Substitutions in a minibinder against a hemerythrin-like domain-containing protein from Actinomycetota

Target sequence, which may be one domain of the protein: MTNQIDAIELLLRDHRLIDGLAERLDAADDPAEIRHLFLRIVEELAAHEAAEHEVVFPAFRAALEKTDDTLAQCIGEHEELNELLDEMRSLAPDCFGFTKRGSALLLDVKAHFLREEESVFADMRASFSPDELLRLGSRALAAKQHSPAFPDDHPHIAVDR

Starting minibinder, 86 residues: MSRRRRRRLIDLLLRSDDPSDRRRGYRLFFKLIFEELHRPNLSLKELAYSIKDPDARDAYRAELKEVKDFFFDALEEAYDAVIARI

Backbone model:
């Protein structure tokens, strides 16, 4: 049996991983490194959002009252982050347009993750048993593992390789 | 890195005799300016939480995005002008 992880711990690991990738992206100067980090962020955020949309947000909505406004905000923030990533995908990694959007991405994703941690995650830890969180964790992990890393209709950043 | 440390690094790079150092210094300087413009935008996004009417909330977020995009474009133009002189 592999080590089990509850859904909130799994998602917190995603938050720290993506925060770190966004920080590295914002600090990087080498276009190849920037391209690699950007594609990693796209992949990791898509998998993270899949786990939230398919498993965690439905469980949150089903178990607690007055969740609609919180989830609408979190889902709207996912849409804004994904739009920002789409804009960046069209830009050369060494242009300032990409650079400033990378700074915006870092600031926006940190604010979004803090909102989730202080609302959805805190409420679920208060309301769900450890066993329920472990079962959700197994489903969330499965959702992440089956997530498409890059939607078929999104262009990649241009590379010379 | 703290804002104070970043300003010291920028100052050091902008004083360098190496054009590559000065280019990096301007990149960091404009990133700092952008972050200072973007931070109030994050605070204003928090106000959306207080808007109960969904249509008004969406309109508020759209207007905030348009203001942000205006400053993004202006800052890019200024950056390009500065870099062209190095």
């Amino acid at each position: 049996m592999t080590n089990q992880i509850d859904a909130i711990e799994l998602l917190l690991r995603d938050h720290r991983l993506i925060d770190g990738l966004a920080e590295r992206l914002d600090a990087a100067d080498d276009p190849a490194e920037i391209r690699h980090l950007f594609l990693r962020i796209v992949e990791e955020l898509a998998a993270h959002e899949a786990a939230e949309h398919e498993v965690v947000f439905p469980a949150f909505r089903a178990a607690l009252e007055k969740t609609d406004d919180t989830l609408a905000q979190c889902i709207g923030e996912h849409e804004e982050l994904n739009e920002l990533l789409d804009e960046m995908r069209s830009l050369a990694p060494d242009c300032f347009g990409f650079t400033k959007r990378g700074s915006a991405l870092l600031l926006d994703v940190k604010a979004h993750f803090l909102r989730e941690e202080e609302s959805v995650f805190a409420d679920m830890r208060a309301s769900f048993s450890p066993d329920e969180l472990l079962r959700l964790g197994s489903r969330a992990l499965a959702a992440k593992q089956h997530s498409p890393a890059f939607p078929d209709d999104h262009p990649h950043i241009a590379v010379d390789r | 890195m703290s804002r104070r440390r970043r300003r010291r690094l920028i100052d050091l790079l902008l004083r360098s005799d190496d054009p590559s150092d000065r280019r990096r210094g301007y990149r960091l300087f404009f990133k700092l300016i952008f972050e200072e413009l973007h931070r109030p935008n994050l605070s204003l996004k928090e106000l959306a939480y207080s808007i109960k009417d969904p249509d008004a909330r969406d309109a508020y977020r759209a207007e905030l995005k348009e203001v942000k995009d205006f400053f993004f474009d202006a800052l890019e133009e200024a950056y390009d002008a500065v870099i062209a002189r190095i």

The site on the target is mostly helical. Its Phe96, Ala104 and Leu107 offer nonpolar surface among the polar Thr99 and Ser103 and the basic Lys100 and Arg101, with acidic residues such as Asp26, Asp29, Glu80 and Asp108 around them. The starting binder meets this surface with its second and third helices. All structures and effects described here are computed, and none has been measured experimentally. Each design is compared with the baseline, the best design up to that point.

The first design carries Y79M, in the third helix, and seems neutral for predicted binding. The binder's Tyr79 rests against target Phe96, and methionine does the same, which suggests that a flexible nonpolar chain can stand in for the ring. Elsewhere the binder gains salt bridges to target Glu79 and Lys100 but gives up some packing around Thr99, Lys100 and Ser103. The starting design remains the baseline.

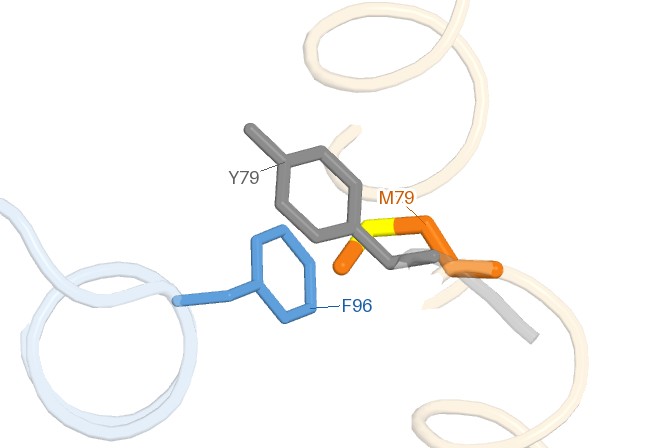
Y79M beside target Phe96, with the old side chain in gray, the new one in orange and the target in blue. Each close-up shows one of several predicted models, with close polar atoms joined by dashes; the text counts only contacts that most of the models share.

Against the baseline, the combination of K31Q, L42F and Y79R is predicted to give a far poorer binder. In the baseline, binder Lys31 forms a salt bridge with target Asp26, hydrogen-bonds to its backbone and touches Thr99. Binder Leu42 lies against target Leu107 and Asp108, and binder Tyr79 against target Phe96. The variant cannot be placed reliably on the target, so its contacts are unknown and the loss cannot be assigned to any one substitution. None is kept.

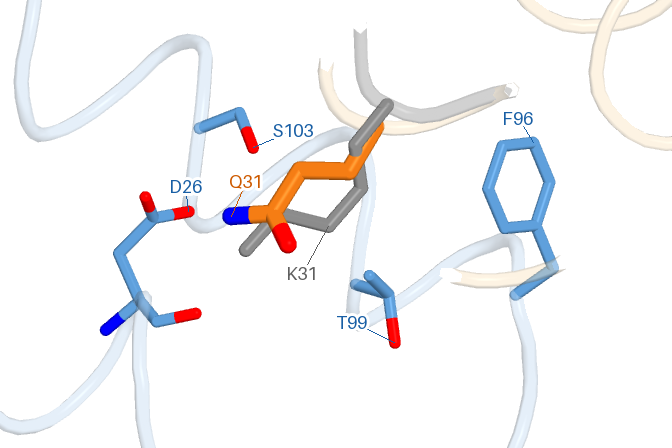
K31Q, with the variant laid onto the earlier pose, near target Asp26, Phe96, Thr99 and Ser103.

When R61L is introduced into the third helix, predicted binding improves. Binder Arg61 pairs with target Glu80, lies against Gly76 and hydrogen-bonds to that glycine's backbone, whereas leucine makes no lasting contact with the target. The salt bridge from binder Lys45 to target Asp108 also disappears, as does the packing of binder Glu76 against target Phe96. Contacts are only lost, so they do not explain the gain. R61L enters the baseline.

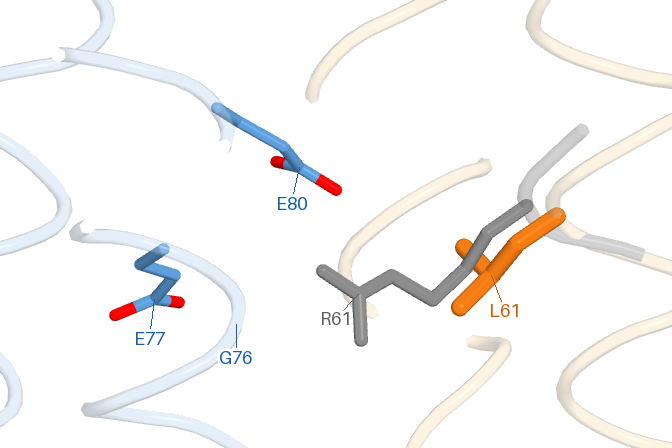
R61L with target Gly76, Glu77 and Glu80.

With Y49W, in the second helix, interaction with the target is expected to be favoured. Binder Tyr49 touches only target Gln73, while tryptophan spreads across Asp69, Ala72 and Gln73, and binder Glu46 gains a hydrogen bond to that same glutamine. The larger ring probably helps by covering more of the target's surface. Y49W is carried forward.

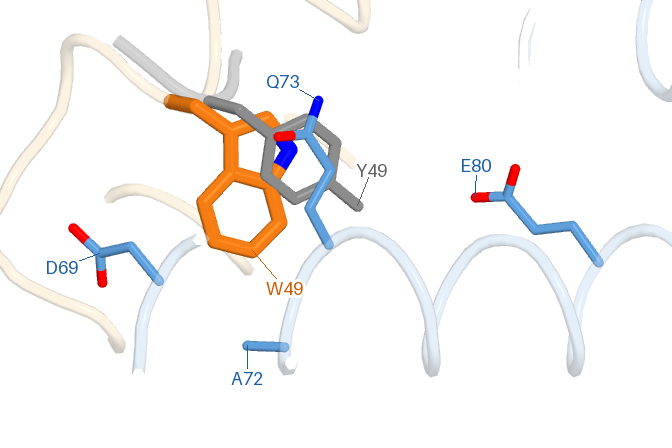
Y49W with target Asp69, Ala72, Gln73 and Glu80.

For the F30A design, modelled binding deteriorates. Phe30, in the binder's second helix, sits against target Phe96, and alanine still reaches that residue. A methyl group buries much less of an aromatic ring than a phenyl group can, which is the likely cost. A backbone hydrogen bond between binder Phe72 and target Lys100 is lost as well. The baseline keeps Phe30.

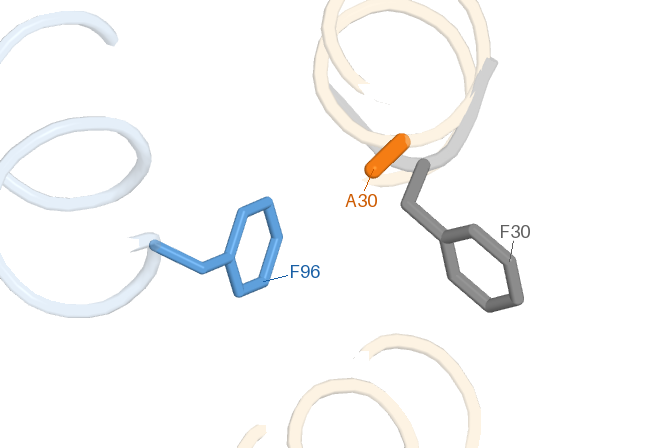
F30A beside target Phe96.

The computed effect of R27N on binding is negative. Arg27, in the binder's second helix, hydrogen-bonds to target Thr99. Asparagine instead engages the side chain and backbone of Asp94 in a target loop, and the binder shifts. Binder Lys31 trades its salt bridge with target Asp26 for one with Asp29, and binder Phe34 leaves target Ala104 and meets Phe96. The shorter side chain may make its new hydrogen bonds at the price of a poorer overall fit. The substitution is dropped.

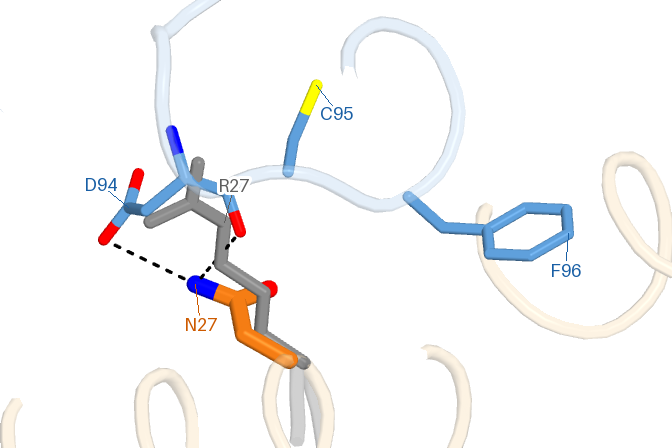
R27N, with the old binder laid onto the new pose, near target Asp94, Cys95 and Phe96.

The next design, L42E, seems to hurt predicted binding. Leu42, in the binder's second helix, makes a nonpolar contact with target Leu107. Glutamate gives this up and places a negative charge near target Asp108. Lost packing and charge repulsion probably both contribute, and a new contact between binder Arg27 and target Asp94 does not make up for them. The baseline is unchanged.

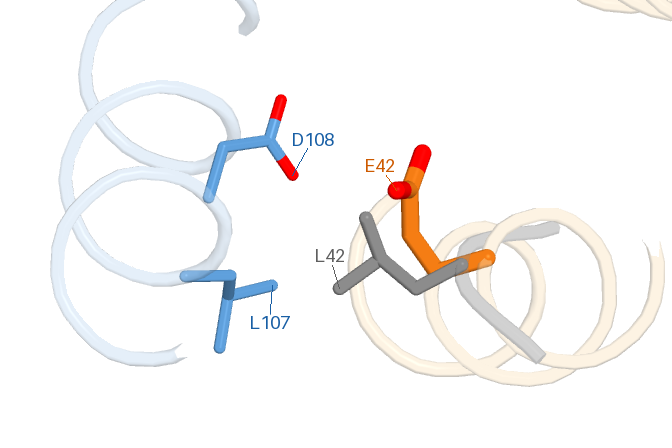
L42E with target Leu107 and Asp108.

Against the baseline, D73S is predicted to leave binding about the same. Asp73, in the binder's third helix, only grazes target Lys100, and serine has no persistent partner, while binder Glu76 gains packing against that lysine. The aspartate appears to contribute little in this pose. The substitution is not adopted.

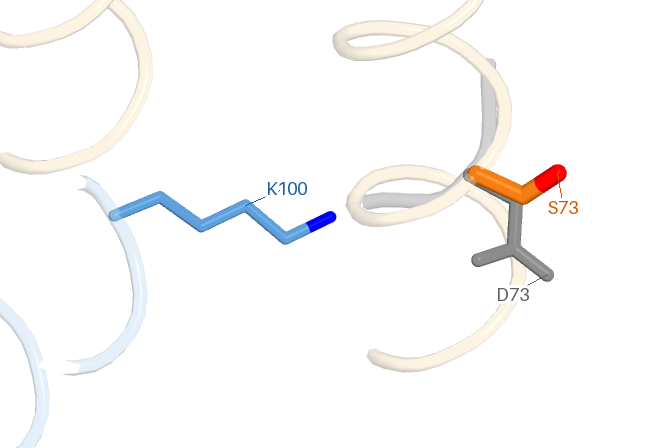
D73S beside target Lys100.

When H38R is introduced into the second helix, predicted binding improves greatly. Binder His38 lies against target Ala104 and Leu107 and hydrogen-bonds to Asp108. Arginine forms a salt bridge with target Asp26, hydrogen-bonds to Ser103 and runs along Leu106 and Leu107. Its long aliphatic stem and charged tip seem well matched to a nonpolar patch with an acid beside it.

The binder also settles into a different pose. Its Arg27 reaches target Phe96 and the backbone of Asp94, its Lys31 exchanges the salt bridge with target Asp26 for a hydrogen bond to that residue's backbone, and its Lys45 parts from target Glu80. Some of the gain may come from this rearrangement. H38R joins R61L and Y49W in the baseline.

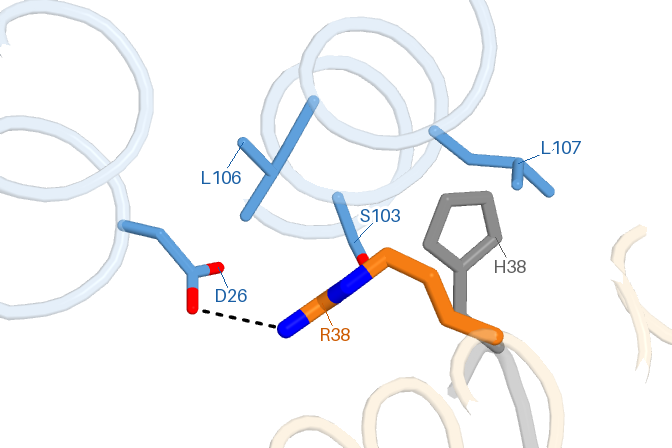
H38R, with the old binder laid onto the new pose, near target Asp26, Ser103, Leu106 and Leu107.

With E76D, in the third helix, interaction with the target is expected to be strongly disfavoured. Binder Glu76 lies against target Phe96 and Lys100 and forms a salt bridge with the lysine. Aspartate, one methylene shorter, keeps the salt bridge but loses the packing. The binder moves, drawing its Arg27 off target Phe96 and altering how its Lys31 meets target Asp26. Since the charge is conserved, reach is probably what matters. The baseline retains Glu76.

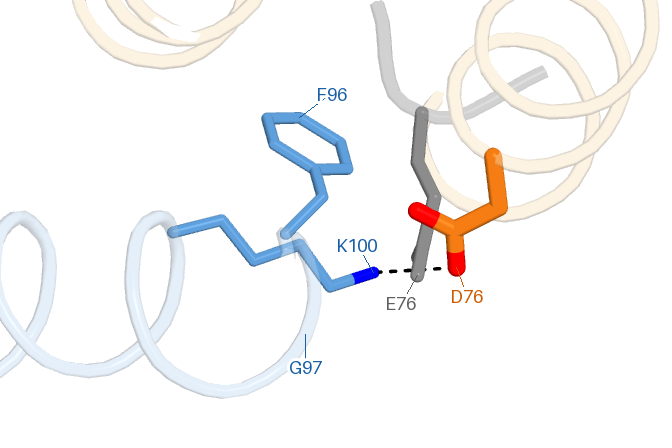
E76D with target Phe96, Gly97 and Lys100.

For the design combining D11A, F34L and A78Q, modelled binding improves. Binder positions 11, in the first helix, and 78, in the third, have no stable contact with the target before or after. At position 34, in the second helix, leucine touches target Phe96, Lys100 and Ser103, just as phenylalanine does. Binder Glu76 gains a salt bridge with target Arg101, and binder Arg27 loses its packing against target Thr99. Although only F34L lies at the interface, it is not tested alone and cannot be given the credit. All three substitutions are carried forward.

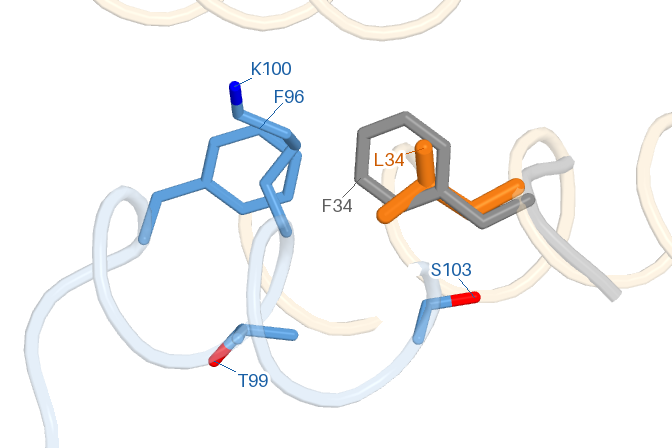
F34L with target Phe96, Thr99, Lys100 and Ser103.

The computed effect of D73N on binding is neutral. In the current baseline, binder Asp73 forms a salt bridge with target Lys100, and asparagine replaces it with a hydrogen bond. Together with the earlier serine result, this suggests that the charge is dispensable, perhaps because binder Glu76 already pairs with the same lysine. The baseline keeps Asp73.

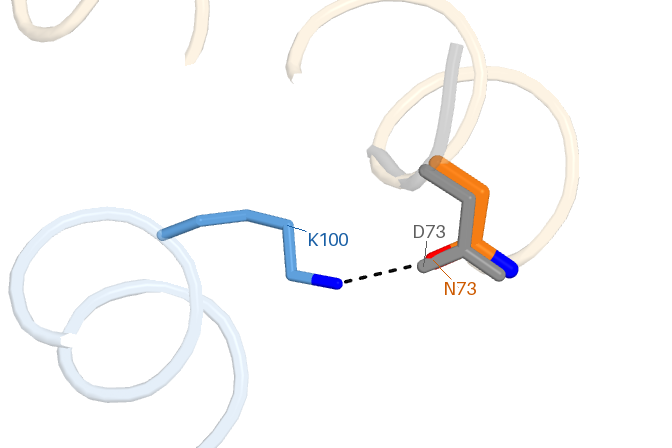
D73N beside target Lys100.

The R38K design seems to make little difference to predicted binding. Like arginine, lysine forms a salt bridge with target Asp26 and lies along Leu107. It no longer touches target Leu106, and it meets Ser103 without the hydrogen bond. Binder Lys31 and Lys45 pick up contacts elsewhere, which may compensate. Either long, positively charged side chain appears to suit this position better than histidine does. The binder keeps Arg38.

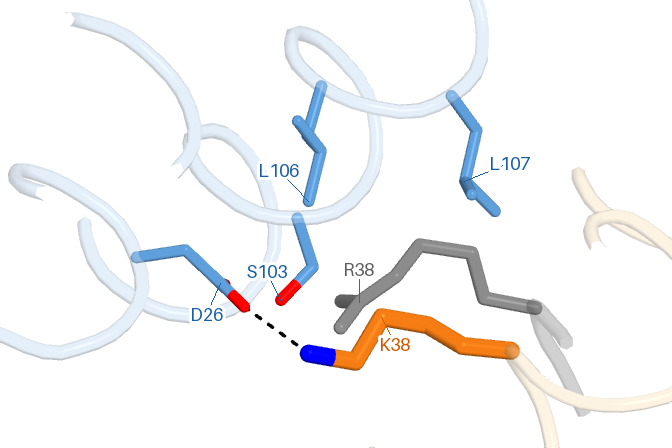
R38K with target Asp26, Ser103, Leu106 and Leu107.

Against the baseline, the combination of L34I, N41R and F72L is predicted to give a much poorer binder. Beforehand, binder Leu34 and Phe72 both rest on target Lys100 and Ser103, the former also reaching Phe96 and the latter Ala104, while binder Asn41 touches target Leu107. No dependable pose emerges for the variant. Reshaping two side chains on the same patch may disrupt the central packing, but the three substitutions cannot be separated. All are discarded.

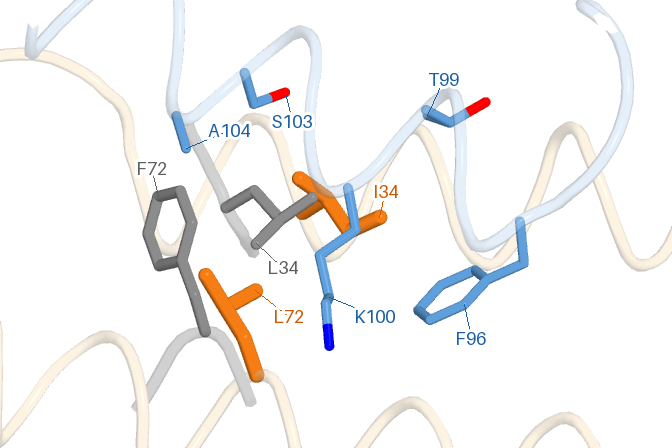
L34I and F72L with target Phe96, Thr99, Lys100, Ser103 and Ala104.

When L34V is introduced into the baseline, predicted binding declines sharply. Valine keeps leucine's contact with target Phe96 but no longer reaches Lys100 or Ser103. Binder Glu46 also loses target Leu114, and new contacts from binder Lys45 and Leu75 do not compensate. A short, beta-branched side chain probably underfills a space that leucine or phenylalanine can occupy, and it is less suited to a helix. Isoleucine is also beta-branched, although its part in the preceding result remains unproven. The binder keeps Leu34.

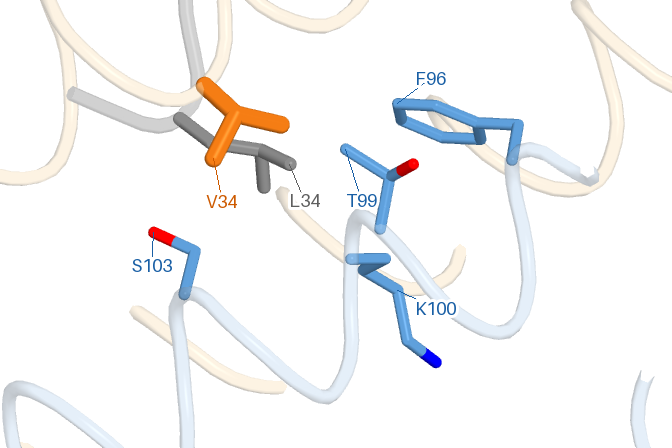
L34V with target Phe96, Thr99, Lys100 and Ser103.

The best design overall carries D11A, F34L, H38R, Y49W, R61L and A78Q. Its interface is modelled with confidence, and it is predicted to bind far better than the starting design.

Final sequence: MSRRRRRRLIALLLRSDDPSDRRRGYRLFFKLILEELRRPNLSLKELAWSIKDPDARDAYLAELKEVKDFFFDALEEQYDAVIARI

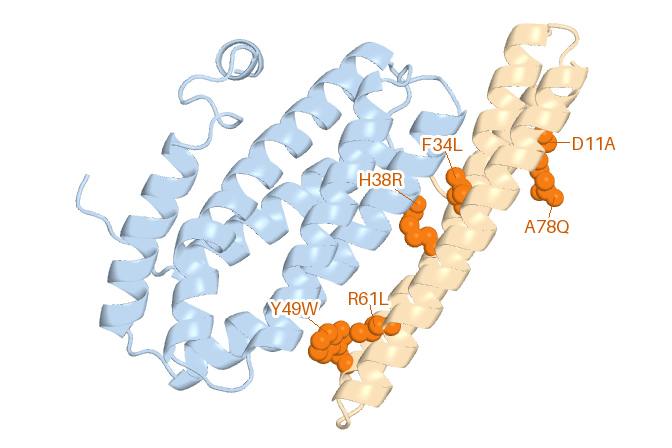
The whole final complex, with the target in pale blue, the binder in pale orange and the side chains that differ from the start as orange spheres.

The predictions favour a binder that covers the target from Phe96 to Leu107 with sizeable nonpolar side chains, here Phe30, Leu34, Leu42 and Phe72. They also favour charged residues long enough to pack as well as pair: arginine or lysine at binder position 38, reaching target Asp26, and glutamate at position 76, reaching target Lys100 and Arg101. Tryptophan is preferred to tyrosine at binder position 49, although that comparison comes from an earlier pose and the ring finally lies on target Leu114, Arg115 and Glu118. Leucine is preferred to arginine at binder position 61 for no evident structural reason, while positions 73 and 79 tolerate the single substitutions tried. The predictions disfavour shortening the binder's Arg27, Phe30, Leu34 or Glu76, and placing an acid at position 42 next to target Asp108.